Designing a minibinder against a grass profilin

How can a small helical protein cover a surface where greasy and polar groups lie side by side? This site on profilin from Paspalum notatum var. saurae spanned several strands and a helix, with aromatic and aliphatic side chains among serines, threonines and charged residues. A binder had to bury the former without leaving the latter short of hydrogen bonds.

Target sequence: MAGDWSWARRVWEKWATKHVGPSGKPVQAALLLNYDPSGPSRLLPIIAEQEGTQLTAVDLRALLAFAKRGNLQTEFFSLGPNQYLVTSIHESWFCARCVNSTKSGGEGAIVMQIGAYLLICMYDGSLASASQAMVAADQLAMQFNRRTH

Starting binder, 84 residues: MSLSYEEVRKQIERLFEQMIEERPELVELAKEFKKKKGSGSGSAALKFLENQLEQIERLKKLLKSSASSLEELVARYLKAYRNQ

Folding the sequences together gives this model.
Amino acid sequence: MAGDWSWARRVWEKWATKHVGPSGKPVQAALLLNYDPSGPSRLLPIIAEQEGTQLTAVDLRALLAFAKRGNLQTEFFSLGPNQYLVTSIHESWFCARCVNSTKSGGEGAIVMQIGAYLLICMYDGSLASASQAMVAADQLAMQFNRRTH
Amino acid sequence: MSLSYEEVRKQIERLFEQMIEERPELVELAKEFKKKKGSGSGSAALKFLENQLEQIERLKKLLKSSASSLEELVARYLKAYRNQ
Repeated sequence: MAGDWSWARRVWEKWATKHVGPSGKPVQAALLLNYDPSGPSRLLPIIAEQEGTQLTAVDLRALLAFAKRGNLQTEFFSLGPNQYLVTSIHESWFCARCVNSTKSGGEGAIVMQIGAYLLICMYDGSLASASQAMVAADQLAMQFNRRTH
Repeated sequence: MSLSYEEVRKQIERLFEQMIEERPELVELAKEFKKKKGSGSGSAALKFLENQLEQIERLKKLLKSSASSLEELVARYLKAYRNQ
């Protein structure tokens, strides 16, 4: 296979078209990052993006360092203009809520590790809407896991 | 740019109050997800909902407890801004 990124991008395109966007979809914007700390030579971390998150390379490096810290409960991080409070941590993902005002969406964030990838989903609305974003994120994770590696 | 302690405190309190107000809807959604999954391990969405319900109870206690707990959160928020 021409590398995991080619296949990952094809899966991403179908998933993102269905679940990410402004038209009542559960996720407002999303990024798929290369996140294999044991992997070979380093490349740019972004494998795929939907709806343009406006995050710089500096922002992404800071987020990756934050995600690697461990012990993230009740810690704060930034994504673009928004400051987030981590409200939950699980084995392979954590969730956060925006503390300051948002102007372009992103009231919540889901950061999920999927094998050698890190998925970031930004969503708006209530915690009920957040559960729909989590369903969408989990569906992408299941598709990657169905490929079995 | 600098944020005042009082502005940050209000932002955090507002966020917590919003989450607490959403609890009844989360309880109903968690029941729906449990009904679909039975009693086995939940999906990521059910784990999310259960965790949020636990966090809401924690937030209720934090808002009722001594001001020092909320002051600690505000201080961590300000520190995260670095140079703010």

All structures and effects on binding described here were predicted, not measured, and may be mistaken. Each mutant was made from, and compared with, the working design, meaning the best one up to that point.

1. Ala45 to Phe, Leu73 to Ile and Tyr81 to Ile together sharply decreased predicted affinity. Ala45, in binder helix 2, had grazed target Ser131, Met134 and Val135, while Leu73 and Tyr81, in helix 3, had rested on target Thr74 and Gln83 respectively. The mutant could not be placed reliably. A phenyl ring may have crowded the target helix, but no substitution was tested alone.

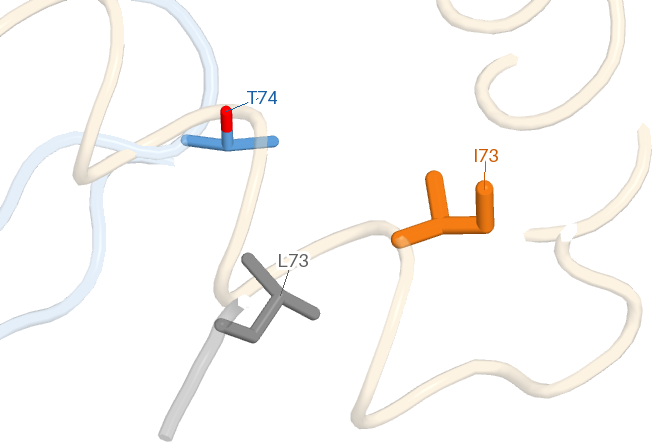
Leu73 to Ile near target Thr74, overlaid on the earlier pose, with the old side chain gray, the new one orange and the target blue. Here and below, any dashes link polar atoms that lie close in one sampled model; the text follows the consensus of the predictions, so the two can differ.

2. A mutant with Leu29 to Gln, Ala44 to Ser and Lys47 to Ile was predicted to bind far worse. Leu29, in binder helix 1, had touched target Ala128; in helix 2, Ala44 had met target Asp138, and Lys47 target His90 and Trp93. No dependable model of the complex emerged, so the cause remained open.

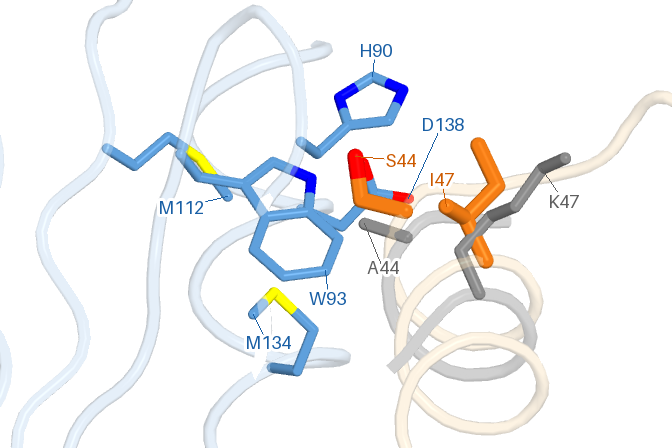
Ala44 to Ser and Lys47 to Ile, with target His90, Trp93 and Asp138.

3. Ala45 to Glu alone caused a large decrease in predicted affinity. The alanine methyl had lain just against target Ser131, Met134 and Val135, and with glutamate the binder had no convincing placement. A longer, charged side chain probably found neither room nor enough water beside this largely nonpolar patch.

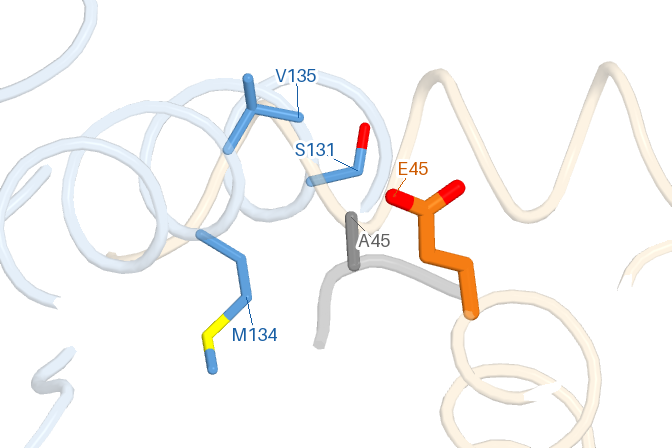
Ala45 to Glu, overlaid on the earlier pose beside target Ser131, Met134 and Val135.

4. Ala80 to Phe increased predicted affinity. From binder helix 3, alanine had reached only target Phe76, whereas the ring also covered Phe77, Ser78 and Gln83. Binder Tyr77 gained a hydrogen bond to target Gln83, although binder Arg76 stopped leaning on target Phe76. Broader coverage of the strands likely explained the gain, and this mutant became the working design.

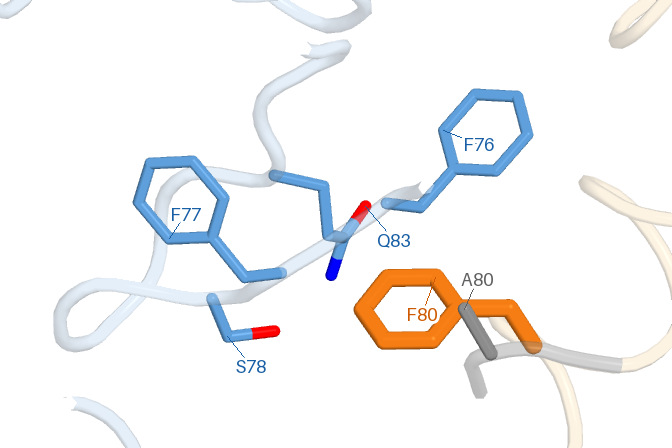
Ala80 to Phe, with target Phe76, Phe77, Ser78 and Gln83.

5. Ala45 to Glu, now made alongside binder Phe80, greatly decreased predicted affinity. The light contact with target Ser131, Met134 and Val135 again gave way to an uncertain complex. Extra packing by helix 3 apparently could not offset a glutamate here.

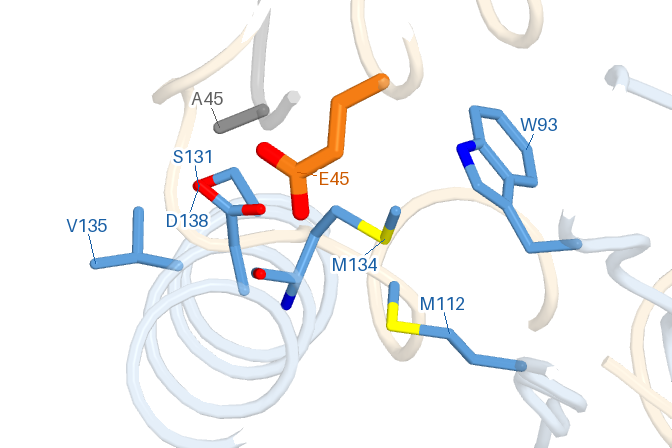
Ala45 to Glu, overlaid on the earlier pose among target Trp93, Ser131, Met134, Val135 and Asp138.

6. With Phe33 to Val, Lys37 to Leu and Arg76 to Lys, the mutant was predicted to bind much worse. Binder Phe33 had covered target Val135, while Lys37, in a loop, had no lasting partner. Binder Arg76 had hydrogen-bonded to the backbone and side chain of target Thr74 and formed a salt bridge with target Glu75. Lysine keeps the charge but offers fewer hydrogen bonds, and valine has less reach than phenylalanine. Either might have mattered, but no trustworthy pose showed which.

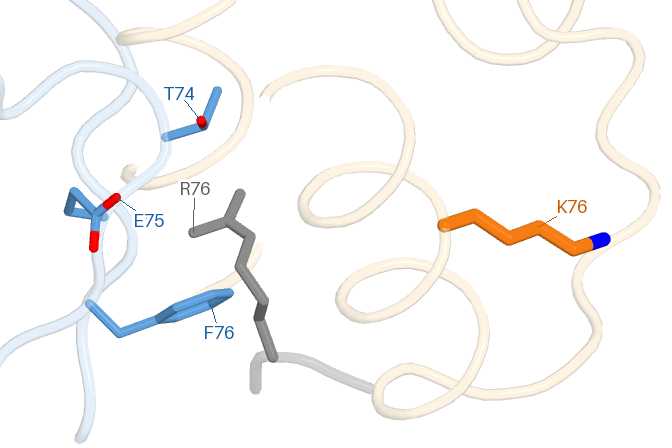
Arg76 to Lys, overlaid on the earlier pose near target Thr74, Glu75 and Phe76.

7. Gln11 to Gly, Leu49 to Gln and Tyr77 to Trp decreased predicted affinity steeply. Glycine gave up the contact with target Asn100, and Gln49 hydrogen-bonded to target Ser131, where leucine had packed. Tryptophan kept none of the tyrosine's contacts with target Phe76, Gln83 and Val99. The binder shifted, making a few new contacts while helix 1 lost packing against target Leu85, Thr87 and Val99. Losing the tyrosine and placing a flexible glycine in a helix could both have contributed.

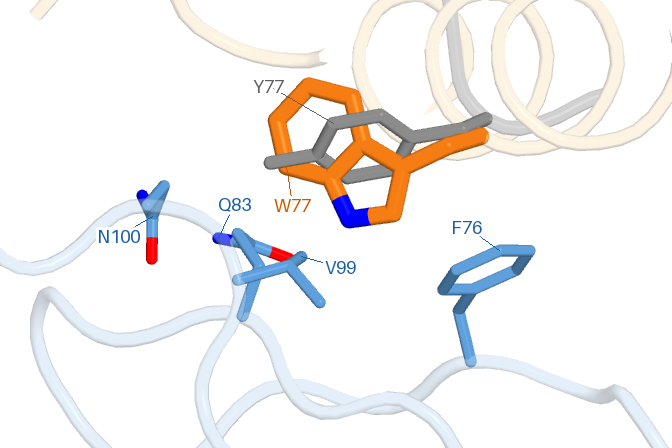
Tyr77 to Trp, with target Phe76, Gln83, Val99 and Asn100.

8. The mutant combining Ala44 to Pro, Gln52 to Glu and Leu73 to Tyr was predicted to bind better. Pro44 kept target Asp138 and added Trp93, plausibly because proline rings sit well on aromatic faces. Where Gln52 had only brushed the target, Glu52 hydrogen-bonded to its Thr87 and lay against Thr87, Ser88 and Leu127. Tyr73 exchanged target Phe76 for Thr74 and Leu85, and binder Lys47 regained target Trp93. The credit could not be divided, and all three substitutions entered the working design.

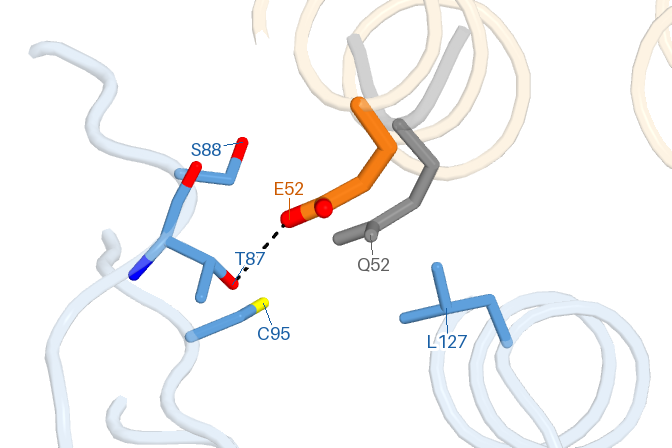
Gln52 to Glu, with target Thr87, Ser88, Cys95 and Leu127.

9. Glu25 to Arg, Ala45 to Gly and Ile56 to Lys decreased predicted affinity. Binder position 25 moved from target Ala128 to Leu127, and glycine skimmed the same residues as alanine. Lys56 replaced a faint contact with target Leu127 by a positive charge near target Arg97, suggesting repulsion. Binder Lys47 also left target Trp93, and the hydrogen bond to target Ser88 passed from binder Asn51 to Glu52.

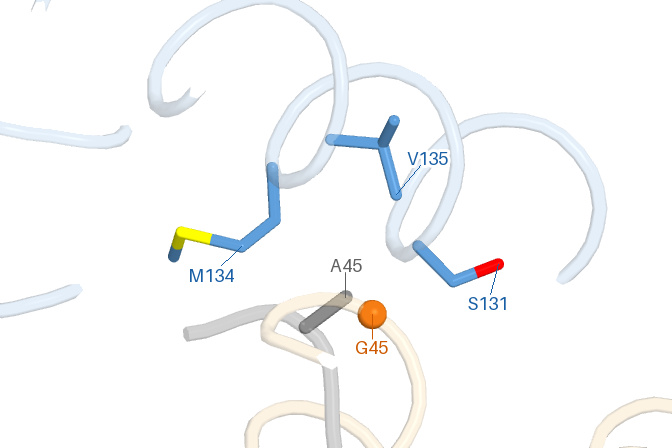
Ala45 to Gly, with target Ser131, Met134 and Val135.

10. Lys47 to Ile, on its own, was predicted to bind worse. Both side chains lay against target His90 and Trp93, and binder Leu15 even gained target Leu85, so the contacts did not explain the result. Perhaps a flexible chain ending in a positive charge suited those rings better than a branched hydrocarbon.

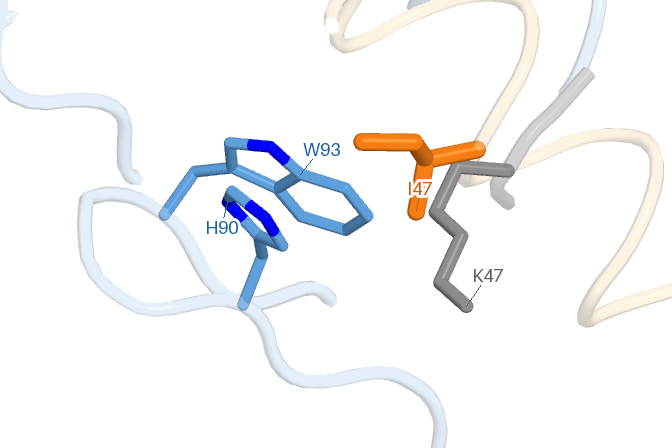
Lys47 to Ile, with target His90 and Trp93.

11. After Lys47 to Arg, Leu49 to Pro and Glu52 to Phe, predicted affinity decreased greatly. These helix 2 positions had engaged target His90 and Trp93, Ser131, and the patch around Thr87, respectively, and the mutant found no reliable pose. Proline within a helix removes a backbone hydrogen bond, and phenylalanine could not replace glutamate's bond to target Thr87, making both reasonable suspects.

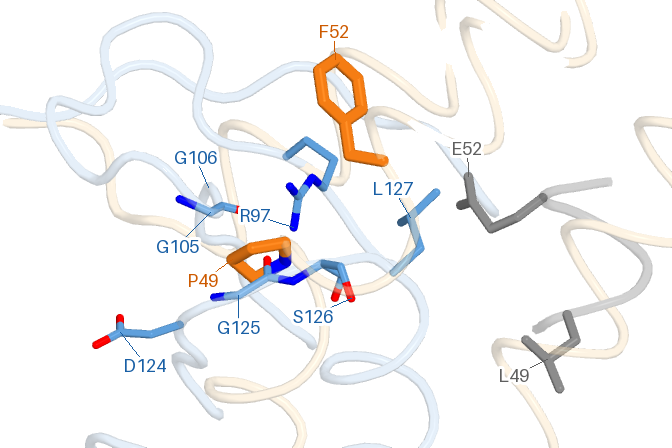
Glu52 to Phe and Leu49 to Pro, overlaid on the earlier pose near target Arg97, Ser126 and Leu127.

12. Ala45 to Asn, Tyr77 to Leu and Phe80 to Leu gave a mutant predicted to bind far worse. Its placement was uncertain. It lacked both rings that had covered target Phe76 and Gln83, along with the tyrosine's hydrogen bond, and it enlarged the apparently cramped position 45. The damage could have arisen in either region.

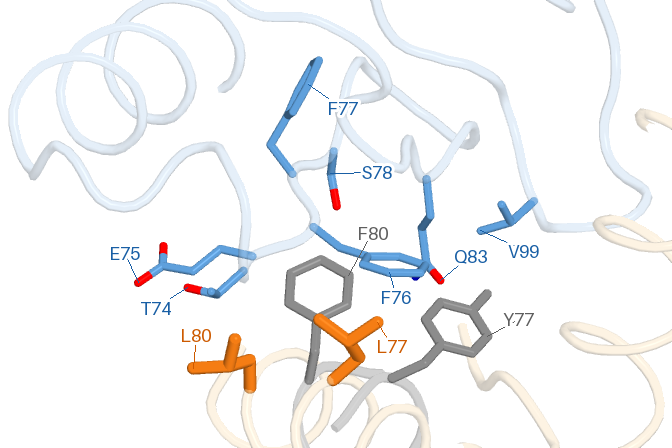
Tyr77 to Leu and Phe80 to Leu, with target Phe76, Ser78, Gln83 and Val99.

13. Ile56 to Val sharply decreased predicted affinity. The isoleucine, in binder helix 2, had only just reached target Leu127, and valine made no consistent contact. Binder Lys47 lost target Trp93 and binder Asn51 lost its hydrogen bond to the target Ile89 backbone, while binder Leu15 gained target Leu85. The helix may have settled differently, but the contacts hardly explained so large an effect from one carbon.

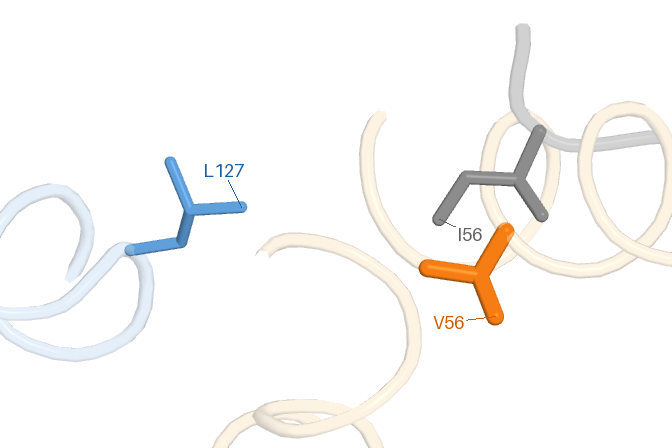
Ile56 to Val, with target Leu127.

14. Phe16 to Leu, Leu26 to Ala and Phe48 to Ala produced a large decrease in predicted affinity. Binder Phe48 had nestled between the target's strands and helix, among Ser88, Trp93, Cys95, Ala130, Ser131 and Met134; alanine retained only Trp93. In helix 1, position 16 lost target Leu85 and position 26 lost target Ala128. Emptying the pocket around Phe48 seemed the likeliest cause, though it was not isolated.

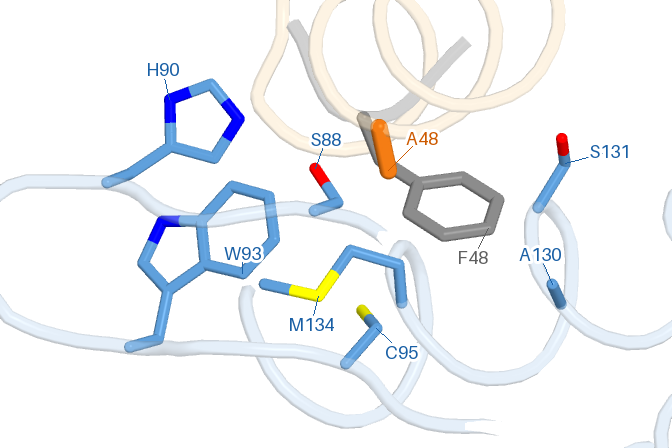
Phe48 to Ala, with target Ser88, Trp93, Cys95, Ala130, Ser131 and Met134.

15. The mutant carrying Gln11 to Asn, Leu26 to Met and Gln55 to Arg was predicted to bind worse. The shorter Asn11 lost target Asn100 and merely grazed Val99, and Met26 kept target Leu127 but not Ala128. Arg55 turned a marginal contact into packing on target Thr87 and a hydrogen bond to the Val86 backbone. Those additions apparently did not outweigh the costs of the combination.

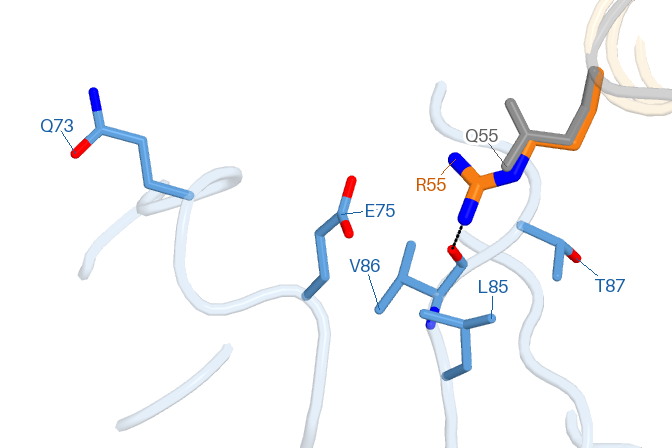
Gln55 to Arg, with target Gln73, Val86 and Thr87.

16. Leu26 to Ala by itself left predicted affinity about unchanged. Leucine had covered target Leu127 and Ala128, and alanine scarcely reached Leu127. However, binder Glu25 and Leu29 now met target Leu127, and binder Phe33 met target Ser131, perhaps compensating. This pointed to the phenylalanine substitutions as the main trouble in mutant 14. The working design kept Leu26.

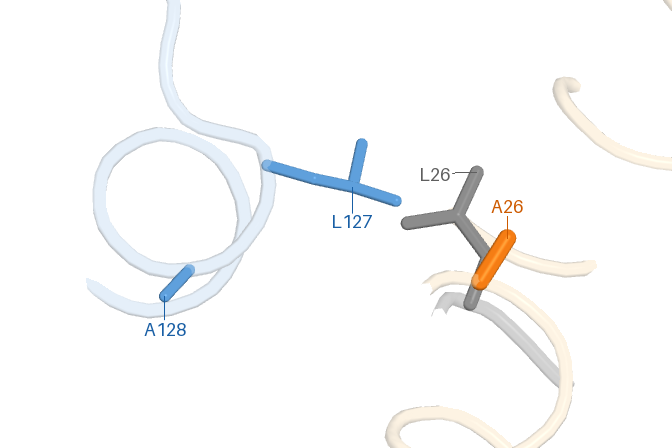
Leu26 to Ala, with target Leu127 and Ala128.

17. With Ile12 to Phe, Glu22 to His and Arg76 to Ser, predicted affinity decreased. Phe12 sat more fully on target Phe76 and Val99. His22, however, moved to target Ser129, abandoning glutamate's contacts with Ser126 and Leu127, including a backbone hydrogen bond, and Ser76 lost arginine's bond to the target Thr74 backbone. Losing these polar links may have outweighed the added packing, although contacts also changed elsewhere.

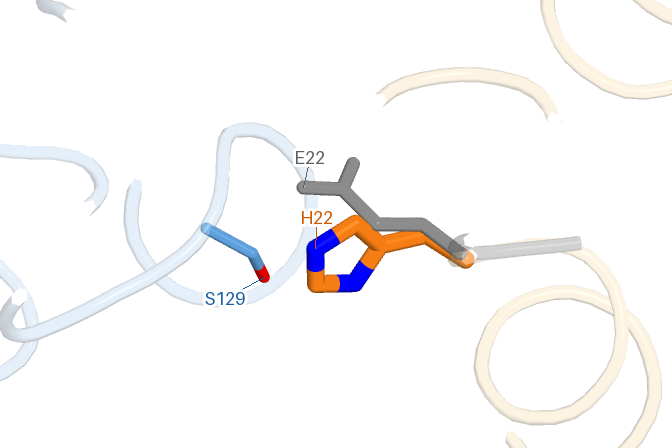
Glu22 to His near target Ser129, with the old binder overlaid on the new pose.

18. Leu29 to Glu, Pro44 to Tyr and Phe80 to Trp gave a mutant predicted to bind about as well. Glu29 traded packing on target Ala128 for a hydrogen bond to Ser131. Tyr44 added target His90 and Met112, plus hydrogen bonds to Ser92 and Asp138. Trp80 kept phenylalanine's partners and bonded to the target Phe76 backbone, while binder Tyr77 lost its bond to target Gln83. The new hydrogen bonds may only have repaid the cost of displacing water, and none of these substitutions was kept.

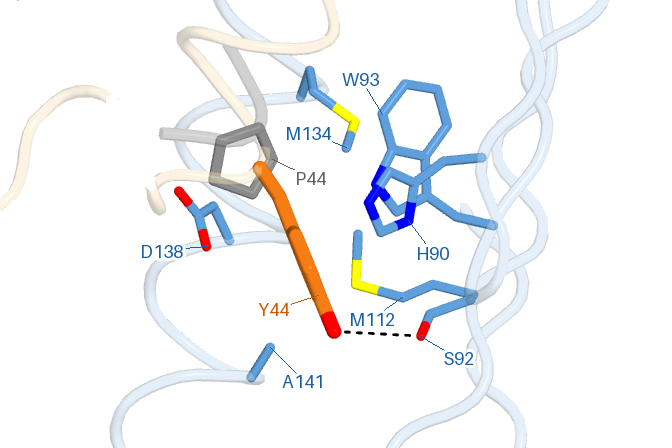
Pro44 to Tyr, with target His90, Ser92, Trp93, Met112 and Asp138.

19. Glu25 to Met made little difference to predicted affinity. This helix 1 side chain moved from target Ala128 to Gln132, and binder Asn51 lost its hydrogen bond to target Ser88. A negative charge here seemed dispensable, but the substitution was not adopted.

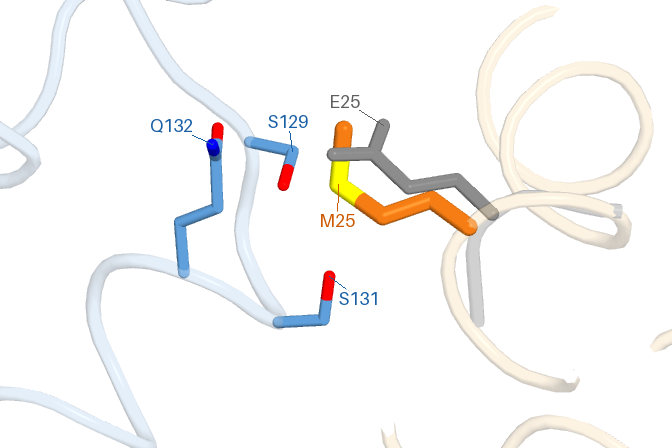
Glu25 to Met near target Ser129, Ser131 and Gln132, with the old binder overlaid on the new pose.

The best design overall was mutant 8, which carried Ala44 to Pro, Gln52 to Glu, Leu73 to Tyr and Ala80 to Phe. It was predicted to bind better than the starting design, and its interface was modelled with confidence.

Final sequence: MSLSYEEVRKQIERLFEQMIEERPELVELAKEFKKKKGSGSGSPALKFLENELEQIERLKKLLKSSASSLEEYVARYLKFYRNQ

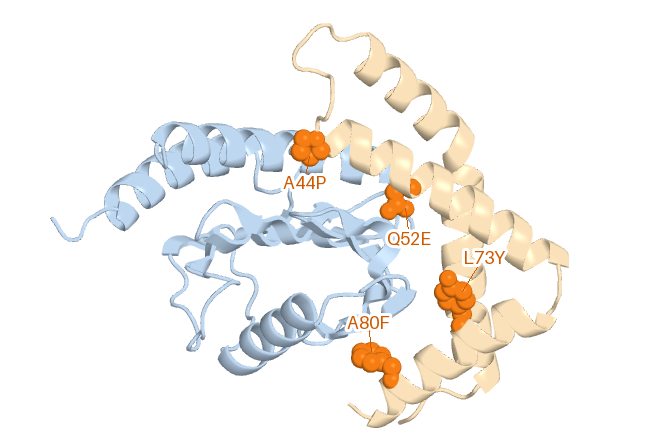
The whole final complex, with the target pale blue, the binder pale orange and side chains that differ from the start as orange spheres.

The predictions favored a binder with aromatic side chains in two regions: Phe48 in the pocket beside target Trp93 and Met134, and Tyr77 and Phe80 over target Phe76 and Gln83. Of these, only Phe80 was tested singly. In helix 2, single substitutions favored small alanine over glutamate at 45, lysine over isoleucine at 47, and isoleucine over valine at 56, while Pro44 and Glu52 were favored as a set with Tyr73. The binder's nonpolar Leu15, Phe16 and Met19 covered the strands, and its Glu22, Asn51, Glu52 and Arg76 supplied hydrogen bonds. Positions 25 and 26 tolerated some change, as did 29, 44 and 80 in one combination. The predictions argued against enlarging position 45 and, less directly, against shrinking the interface aromatics, putting proline at 49, placing positive charge near target Arg97, or removing the hydrogen bonds made by binder Glu22 and Arg76.